# Designing a nanobody against a phosphopantetheine-binding protein

The target is a phosphopantetheine-binding protein from Bacillota, or possibly one domain of it.

Target sequence: MKMQRETIRQKVQEIAGKLFINTEPLEGAPDNFVHTYRMTSIDVLEFLLAIESEYEFEFEDDCLNENTLTDLNLLLNLIEAALKKRIVL

Starting nanobody sequence: QVQLVESGGGLVQPRGSLRLSCAASGFTISDFIMSWYRQAPGKEREMVSTILVSRGVINYSDSVKGRFTISRDNAKNTVYLHMNSLKPEDTAVYYCNADNMKGNPWGQGTQVTVSS

In silico complex, binder last:
């Protein structure tokens, strides 16, 4: 199964909008979810876990922190890599 | 009925240690992100530490990193906060919470007082 990067980006942004529906998004750093939603450490974990549920994989434990969410390109790279591994088996 | 009961607080000297307990009932902690918070008089409640119980993934606030340790005992359905090198600014009521559980109530907390 191939997932287009733009489709993943839109889905991830949709998940964030639903999880943080009561938070007005900040402007100025569109690739940084932590800034956009003023995410606490708990918010970071909840968001990363929601992504795992959507795509049925687990991030490495050392990626379950805010650094994974301050750079959208890093996040998308991690998701794409995980989806490639599922195709192998 | 969901219930969280904090205990283990008390009066302690600076650079002392305490162990707080959070006993959970009505749900299994292994399904949740469990956290410790604290609230000092006149201040907003702040997160101290979190644990994703199922995977043991832990985060600390900068103010306590290196001094506090969160842990869990799934058999006892209990989360702990081991507090070392305590400072007067650690004085607060400490609460635990299942942060990804919708609508769960806050308990009364446990008072930690570090003498100055």
């Amino acid at each position: 199964m191939k997932m287009q990067r733009e489709t993943i980006r839109q889905k991830v942004q949709e998940i964030a909008g639903k999880l943080f529906i009561n938070t007005e998004p900040l402007e100025g750093a569109p690739d940084n979810f932590v800034h956009t939603y003023r995410m606490t450490s708990i918010d970071v974990l909840e968001f990363l876990l929601a992504i795992e549920s959507e795509y049925e994989f687990e991030f490495e434990d050392d990626c379950l922190n805010e650094n994974t969410l301050t750079d959208l390109n890093l996040l998308l790279n991690l998701i794409e890599a995980a989806l490639k591994k599922r195709i192998v088996l | 009925q969901v219930q969280l009961v904090e205990s283990g607080g008390g009066l302690v000297q600076p650079r002392g240690s305490l162990r707080l307990s959070c006993a959970a009932s009505g749900f299994t902690i292994s399904d949740f992100i469990m956290s410790w918070y604290r609230q000092a008089p006149g201040k907003e409640r702040e997160m101290v530490s979190t644990i994703l119980v199922s995977r043991g993934v832990i985060n600390y606030s900068d103010s306590v990193k290196g001094r506090f340790t969160i842990s869990r005992d799934n058999a006892k359905n209990t989360v702990y906060l081991h507090m070392n090198s305590l400072k007067p600014e650690d004085t607060a009521v400490y609460y635990c919470n299942a942060d990804n559980m919708k609508g769960n109530p806050w308990g009364q907390g446990t008072q930690v007082t570090v003498s100055s």

The site mixes greasy and acidic side chains. It includes the target's Ser41, Ile42, Leu45, Glu46, Leu49, Glu52 and Asp61 in helices, and Glu58, Phe59 and Leu64 in loops.

Every structure and outcome here is a computed prediction, and none comes from an experiment. Each round edits the parent sequence, meaning the best design so far, and is compared with it. Edits always belong to the nanobody, whose binding loops are CDR1, CDR2 and CDR3. Residues are numbered sequentially along each chain, without an antibody numbering scheme.

## Round 1: p.Arg55Glu

Problem: What happens when p.Arg55Glu reverses a charge in CDR2?

Solution: Computed binding goes down. Arginine forms salt bridges with target Glu52 and Asp61, rests against Glu58 and hydrogen-bonds to the backbone of target Phe59. Glutamate gives no reliable pose, probably because it cannot replace these links to an acidic patch. Arg55 stays.

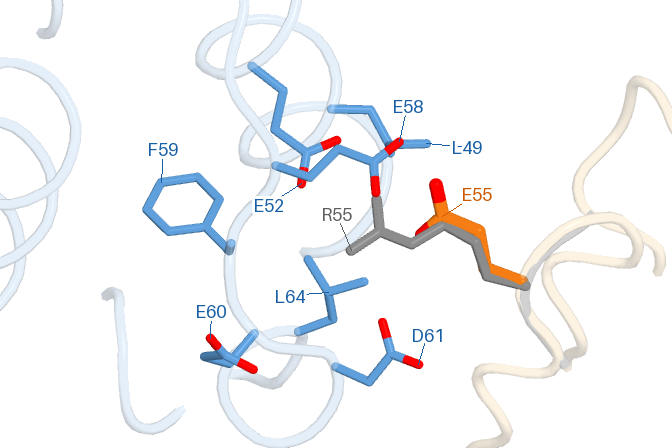
The p.Arg55Glu variant is laid onto the parent's pose near target Glu52 and Asp61, with the old side chain gray, the new one orange and target residues blue. The close-ups each come from a single predicted structure, whose polar contacts are dashed; some don't hold up in repeat predictions, and the text doesn't count them.

## Round 2: p.Asn59Phe

Problem: How does an aromatic ring fare in CDR2, through p.Asn59Phe?

Solution: Computed binding goes up sharply. Asparagine only grazes target Leu45, Leu64 and Asn65, whereas phenylalanine lies against Ser41, Leu45 and Asn65. The broad ring plausibly covers surface that the small amide leaves open. This variant becomes the parent sequence.

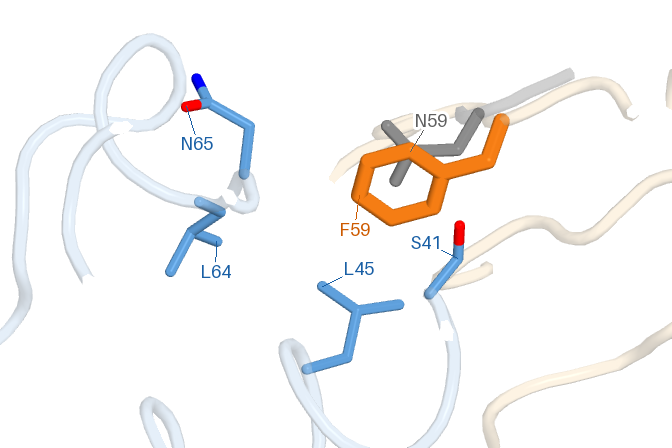
The p.Asn59Phe edit is shown with target Ser41, Leu45, Leu64 and Asn65.

## Round 3: p.Leu52Ile

Problem: Does swapping a CDR2 residue for its isomer, p.Leu52Ile, make a difference?

Solution: The swap is predicted to impair binding greatly. Leucine meets target Leu49, but with isoleucine the complex cannot be placed with confidence. The two are equally large and similarly greasy, so branching closer to the backbone may spoil the fit. The edit is dropped.

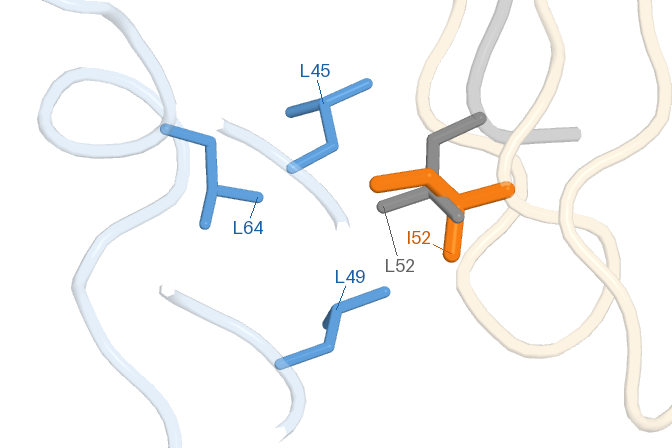
The p.Leu52Ile edit appears with target Leu45, Leu49 and Leu64.

## Round 4: p.Leu52Ser

Problem: What does a small, polar side chain do here, in p.Leu52Ser?

Solution: Computed binding goes down steeply. No dependable pose emerges, and serine is probably too short and polar to reproduce leucine's hydrophobic contact with target Leu49. Leu52 is retained.

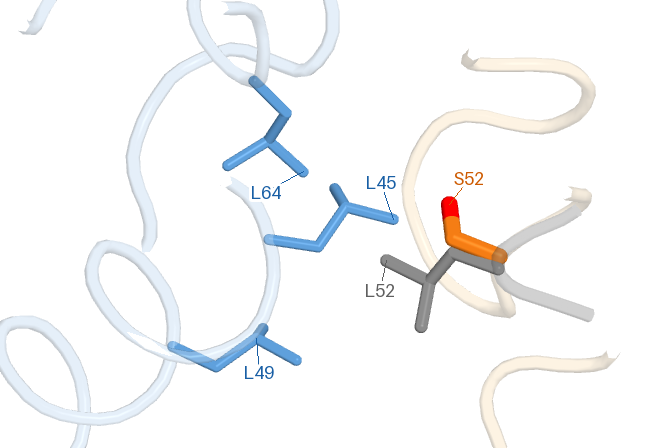
The p.Leu52Ser variant is overlaid on the parent's pose beside target Leu45, Leu49 and Leu64.

## Round 5: p.Arg55Lys

Problem: What follows when p.Arg55Lys trades one positive residue for another?

Solution: Computed binding goes down a long way. In this parent, arginine links to target Glu52, Asp61 and the Phe59 backbone while touching Leu64. Lysine leaves the pose uncertain. Charge alone seems insufficient: arginine's flat guanidinium group can engage several partners in a geometry that a single amine may not match. The parent is unchanged.

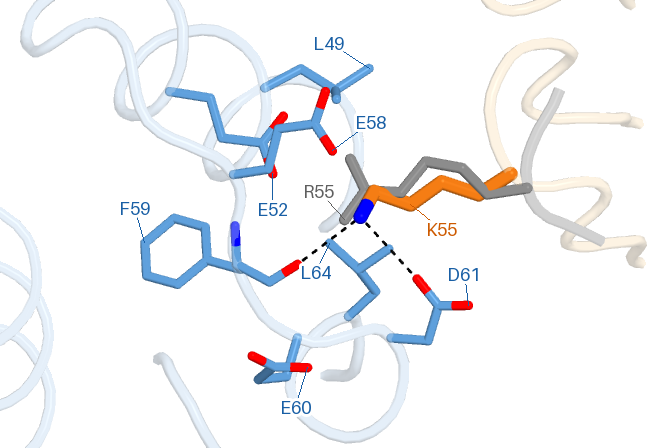
The p.Arg55Lys edit is drawn with target Glu52, Phe59, Asp61 and Leu64.

## Round 6: p.Asp99Leu

Problem: How does the design respond when p.Asp99Leu makes a CDR3 acid hydrophobic?

Solution: The edit is predicted to impair binding. Both side chains touch target Ile42. Elsewhere, binder Leu52 gains target Leu45, but binder Thr50 loses Ile42 and Arg55 loses Leu64. A greasy residue looks suited to Ile42, yet the shifts around it may outweigh any benefit. Asp99 stays.

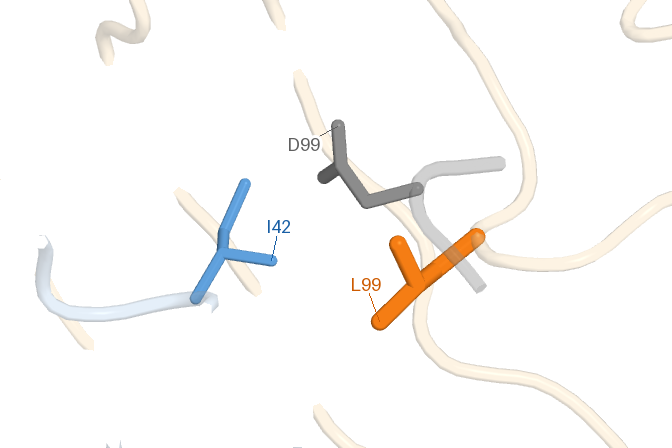
The p.Asp99Leu edit is shown beside target Ile42.

## Round 7: p.Asn100Thr

Problem: What comes of exchanging two polar residues in CDR3, with p.Asn100Thr?

Solution: Computed binding goes down. Asparagine rests against target Glu46, while threonine makes no lasting contact. Binder Tyr37 picks up target Ile42, but binder Asp99 loses it and sits near the like-charged Glu46. These changes together may account for the decline, and the edit is discarded.

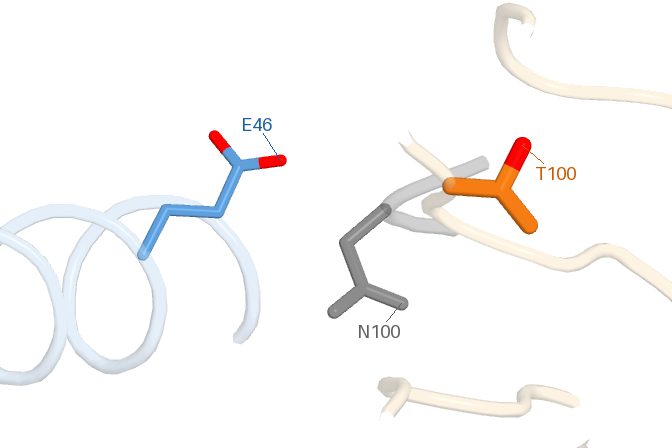
The p.Asn100Thr edit appears with target Glu46.

## Round 8: p.Val57Phe

Problem: What is the effect of enlarging a hydrophobic CDR2 residue, with p.Val57Phe?

Solution: A large loss of binding is predicted. Valine sits against target Asp61 and Leu64. Phenylalanine keeps Leu64 but trades Asp61 for Leu45. The ring may be too bulky beside the acid that binder Arg55 engages, although the contacts do not establish this. Val57 is kept.

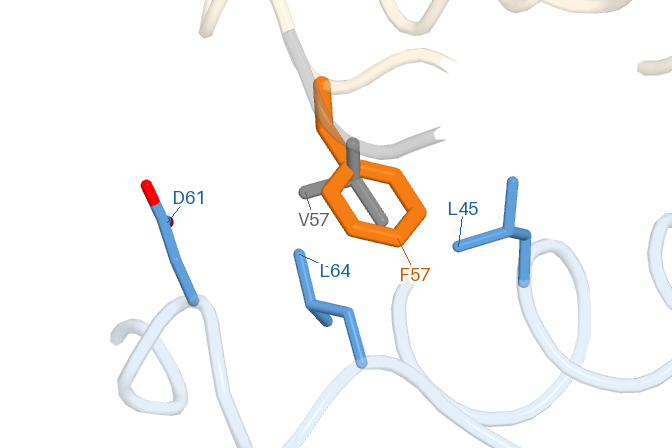
The p.Val57Phe edit is drawn with target Leu45, Asp61 and Leu64.

## Round 9: p.Thr50Tyr

Problem: Where does p.Thr50Tyr, which brings a phenol ring into CDR2, take the design?

Solution: Computed binding goes down heavily. Threonine touches target Ile42, and tyrosine reaches both Ile42 and Leu45. However, binder Val57 loses target Leu64, and binder Phe59 loses Leu45. The long side chain may win its extra contact by crowding its neighbours. The parent stands.

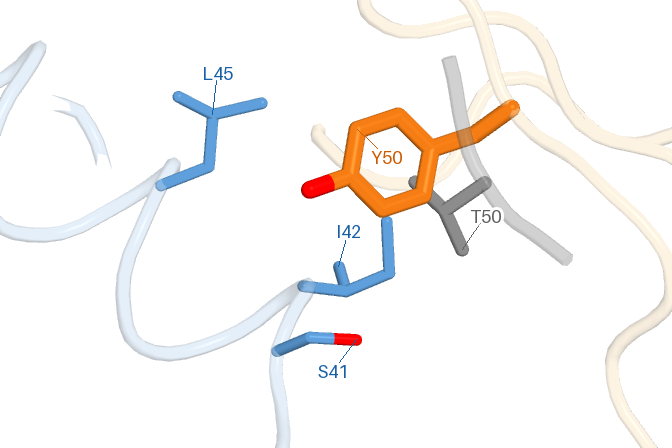
The p.Thr50Tyr edit is shown with target Ser41, Ile42 and Leu45.

## Round 10: p.Leu52Phe

Problem: How does a larger hydrophobic residue perform in p.Leu52Phe?

Solution: It is predicted to impair binding severely. Leucine's contact with target Leu49 gives way to an unresolved pose. Taken with isoleucine and serine, this suggests that the position needs leucine's particular shape as well as its greasiness. Leu52 stays.

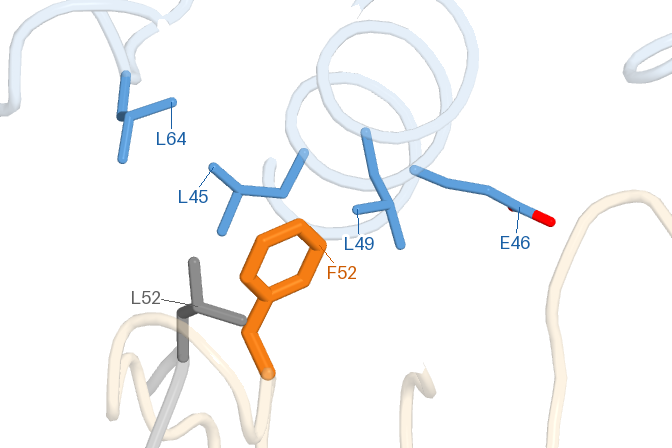
The p.Leu52Phe edit appears with target Leu45, Glu46, Leu49 and Leu64.

## Round 11: p.Thr50His

Problem: What does an imidazole ring do in CDR2, through p.Thr50His?

Solution: The edit is predicted to improve binding. Where threonine meets only target Ile42, histidine touches Ser41, Ile42 and Leu45 and hydrogen-bonds to Ser41. Binder Arg55 gains target Glu58, while binder Phe59 gives up Leu45. Histidine is smaller than tyrosine and seems to combine a suitable fit with a well-placed polar atom. It enters the parent sequence.

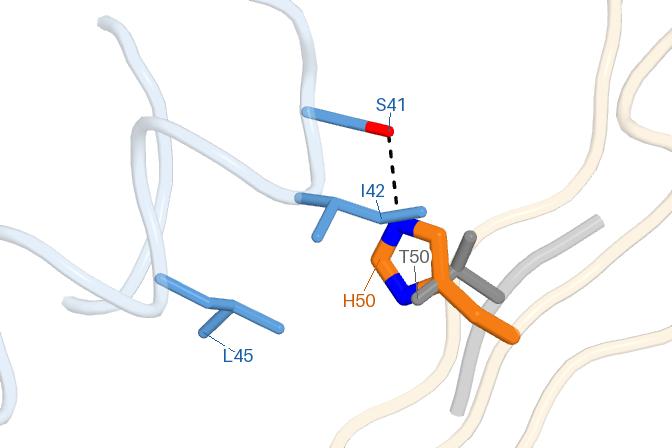
The p.Thr50His edit is drawn with target Ser41, Ile42 and Leu45.

## Round 12: p.Arg55Gly

Problem: What happens when p.Arg55Gly removes a side chain altogether?

Solution: Computed binding goes down sharply, and no trustworthy pose is found. Glycine has nothing to replace arginine's salt bridges to target Glu52 and Asp61 or its hydrogen bond to the target Phe59 backbone. It may also loosen the loop. The edit is set aside.

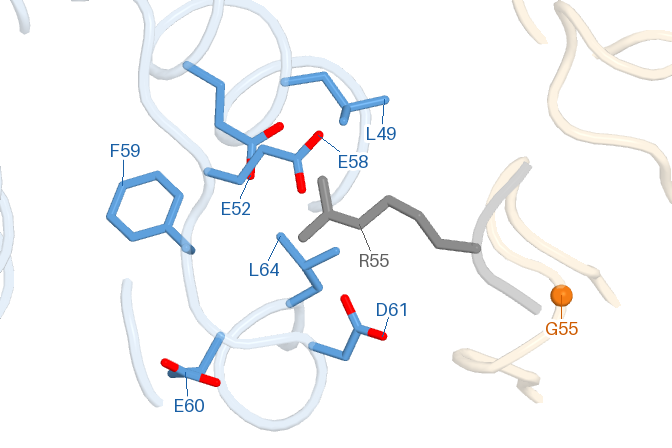
The p.Arg55Gly variant is laid onto the parent's pose near target Glu52, Glu58, Phe59 and Asp61.

## Round 13: p.Arg55Val

Problem: How does a compact, branched residue fare there, in p.Arg55Val?

Solution: Valine is predicted to impair binding greatly. Again the model settles on no clear pose. A short hydrocarbon seems a poor substitute for arginine's reach and polar bonds to target Glu52, Asp61 and Phe59. Arg55 is retained.

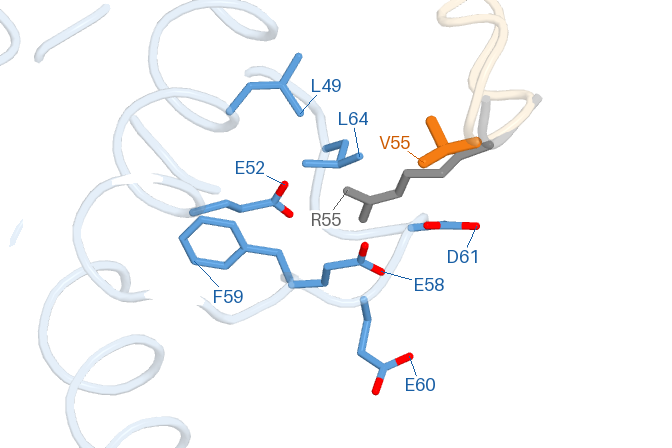
The p.Arg55Val variant is overlaid on the parent's pose beside target Glu52, Glu58, Phe59 and Asp61.

## Round 14: p.Phe59Leu

Problem: What results when p.Phe59Leu turns an aromatic CDR2 residue into an aliphatic one?

Solution: Computed binding goes down. In this parent, the ring lies against target Ser41, which leucine merely brushes. Since asparagine also trails phenylalanine, the ring's reach and broad face probably matter. The binder keeps Phe59.

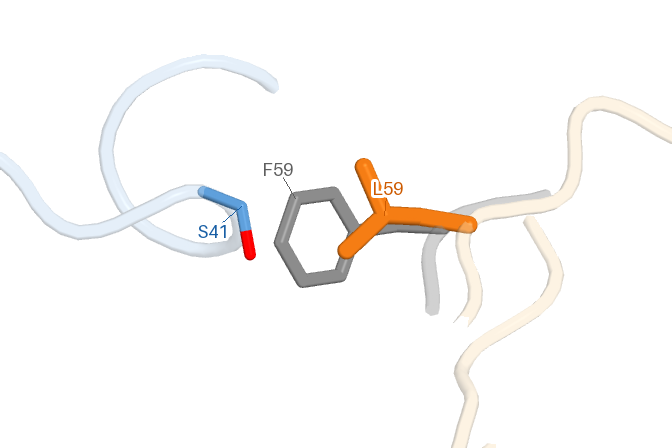
The p.Phe59Leu edit is shown beside target Ser41.

## Round 15: p.His50Leu

Problem: What does a purely hydrophobic side chain do in p.His50Leu?

Solution: Computed binding goes down by a wide margin. Leucine still touches target Ser41 and Ile42, but lacks histidine's hydrogen bond to Ser41 and its contact with Leu45. Of the residues tried here, only histidine makes that bond, which may help explain its advantage. His50 stays.

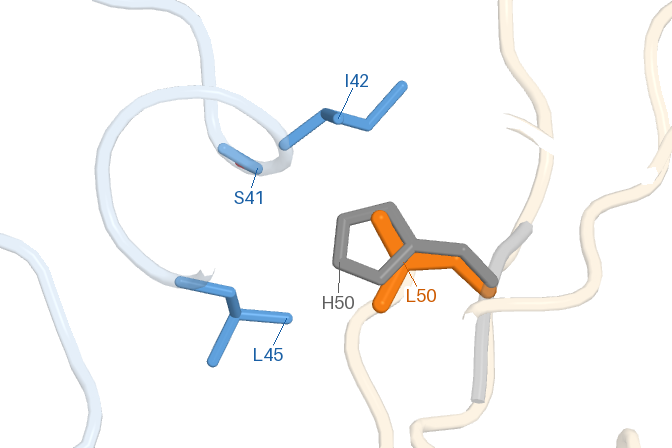
The p.His50Leu edit appears with target Ser41, Ile42 and Leu45.

## Round 16: p.Ser35Val

Problem: What changes when p.Ser35Val makes a small CDR1 residue nonpolar?

Solution: Computed binding goes up. Serine has no persistent partner on the target, whereas valine meets Ile42. Binder Asn100 loses target Glu46, and binder Asp99 comes near that same acid, but the new hydrophobic contact apparently outweighs these costs. The edit joins the parent sequence.

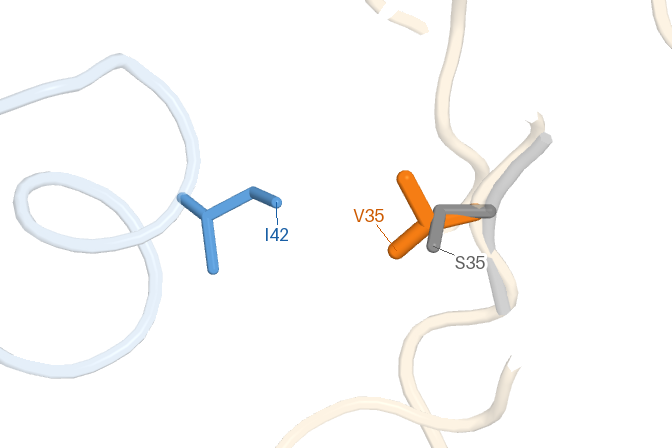
The p.Ser35Val edit is drawn beside target Ile42.

## Round 17: p.Arg55Tyr

Problem: How does a polar aromatic residue behave in p.Arg55Tyr?

Solution: It is predicted to impair binding severely. The nanobody takes a different pose, with tyrosine against target Ala50 in place of arginine's contacts to Glu52, Glu58, Phe59 and Asp61. This suggests that arginine helps set the nanobody's orientation. The edit is dropped.

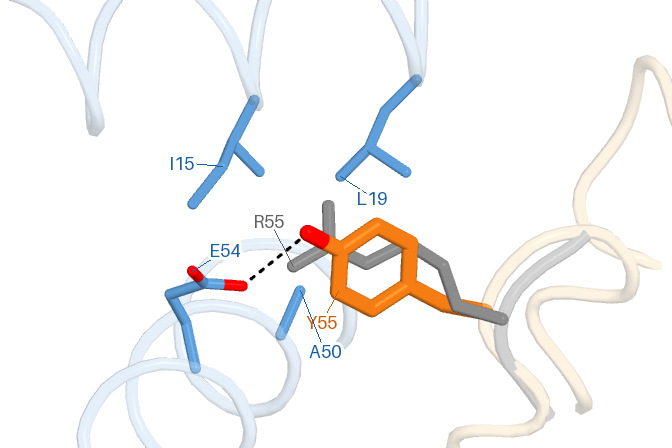
For p.Arg55Tyr, the old binder is laid onto the new pose near target Ile15, Leu19, Ala50 and Glu54.

## The resulting design

The best design carries p.Asn59Phe, p.Thr50His and p.Ser35Val. Its computed binding is far better than that of the starting nanobody, and its interface is modelled with confidence.

Final sequence: QVQLVESGGGLVQPRGSLRLSCAASGFTISDFIMVWYRQAPGKEREMVSHILVSRGVIFYSDSVKGRFTISRDNAKNTVYLHMNSLKPEDTAVYYCNADNMKGNPWGQGTQVTVSS

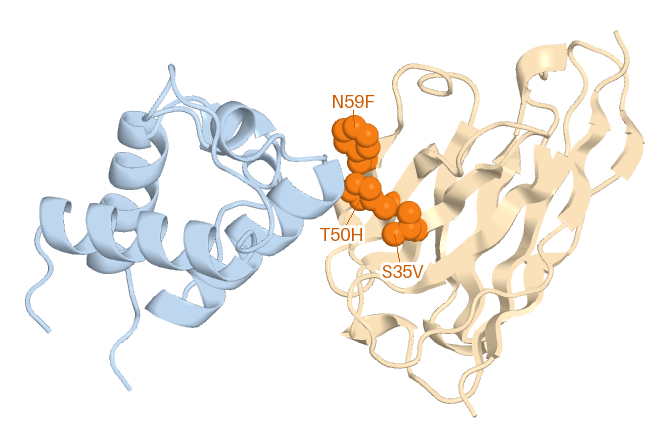
The whole final complex shows the target in pale blue and the binder in pale orange, with side chains that differ from the start as orange spheres.

## What this target wants from a binder

The predictions favor an interface carried mainly by CDR2. At the acidic patch, they call for binder Arg55, which bridges target Glu52 and Asp61 and bonds to the target Phe59 backbone. Every replacement tried, even lysine, loses the confident pose or moves it.

Along the hydrophobic surface, they favor closely fitted aliphatic residues: binder Leu52 against target Leu49, Val57 against Leu64 and Asp61, and Val35 against Ile42. Binder Ile33 meets target Leu45, though no edit tests it. Around target Ser41, they favor two binder rings, His50 for a hydrogen bond and Phe59 for broad contact.

The predictions argue against bulky aromatics at binder positions 52 and 57, isoleucine or serine at 52, tyrosine or leucine at 50, and a smaller residue at 59. In CDR3, they prefer Asp99 to leucine and Asn100 to threonine, although both comparisons precede the final design, where Asp99 lies near the like-charged target Glu46. Overall, they favor new contacts that leave the existing anchors in place.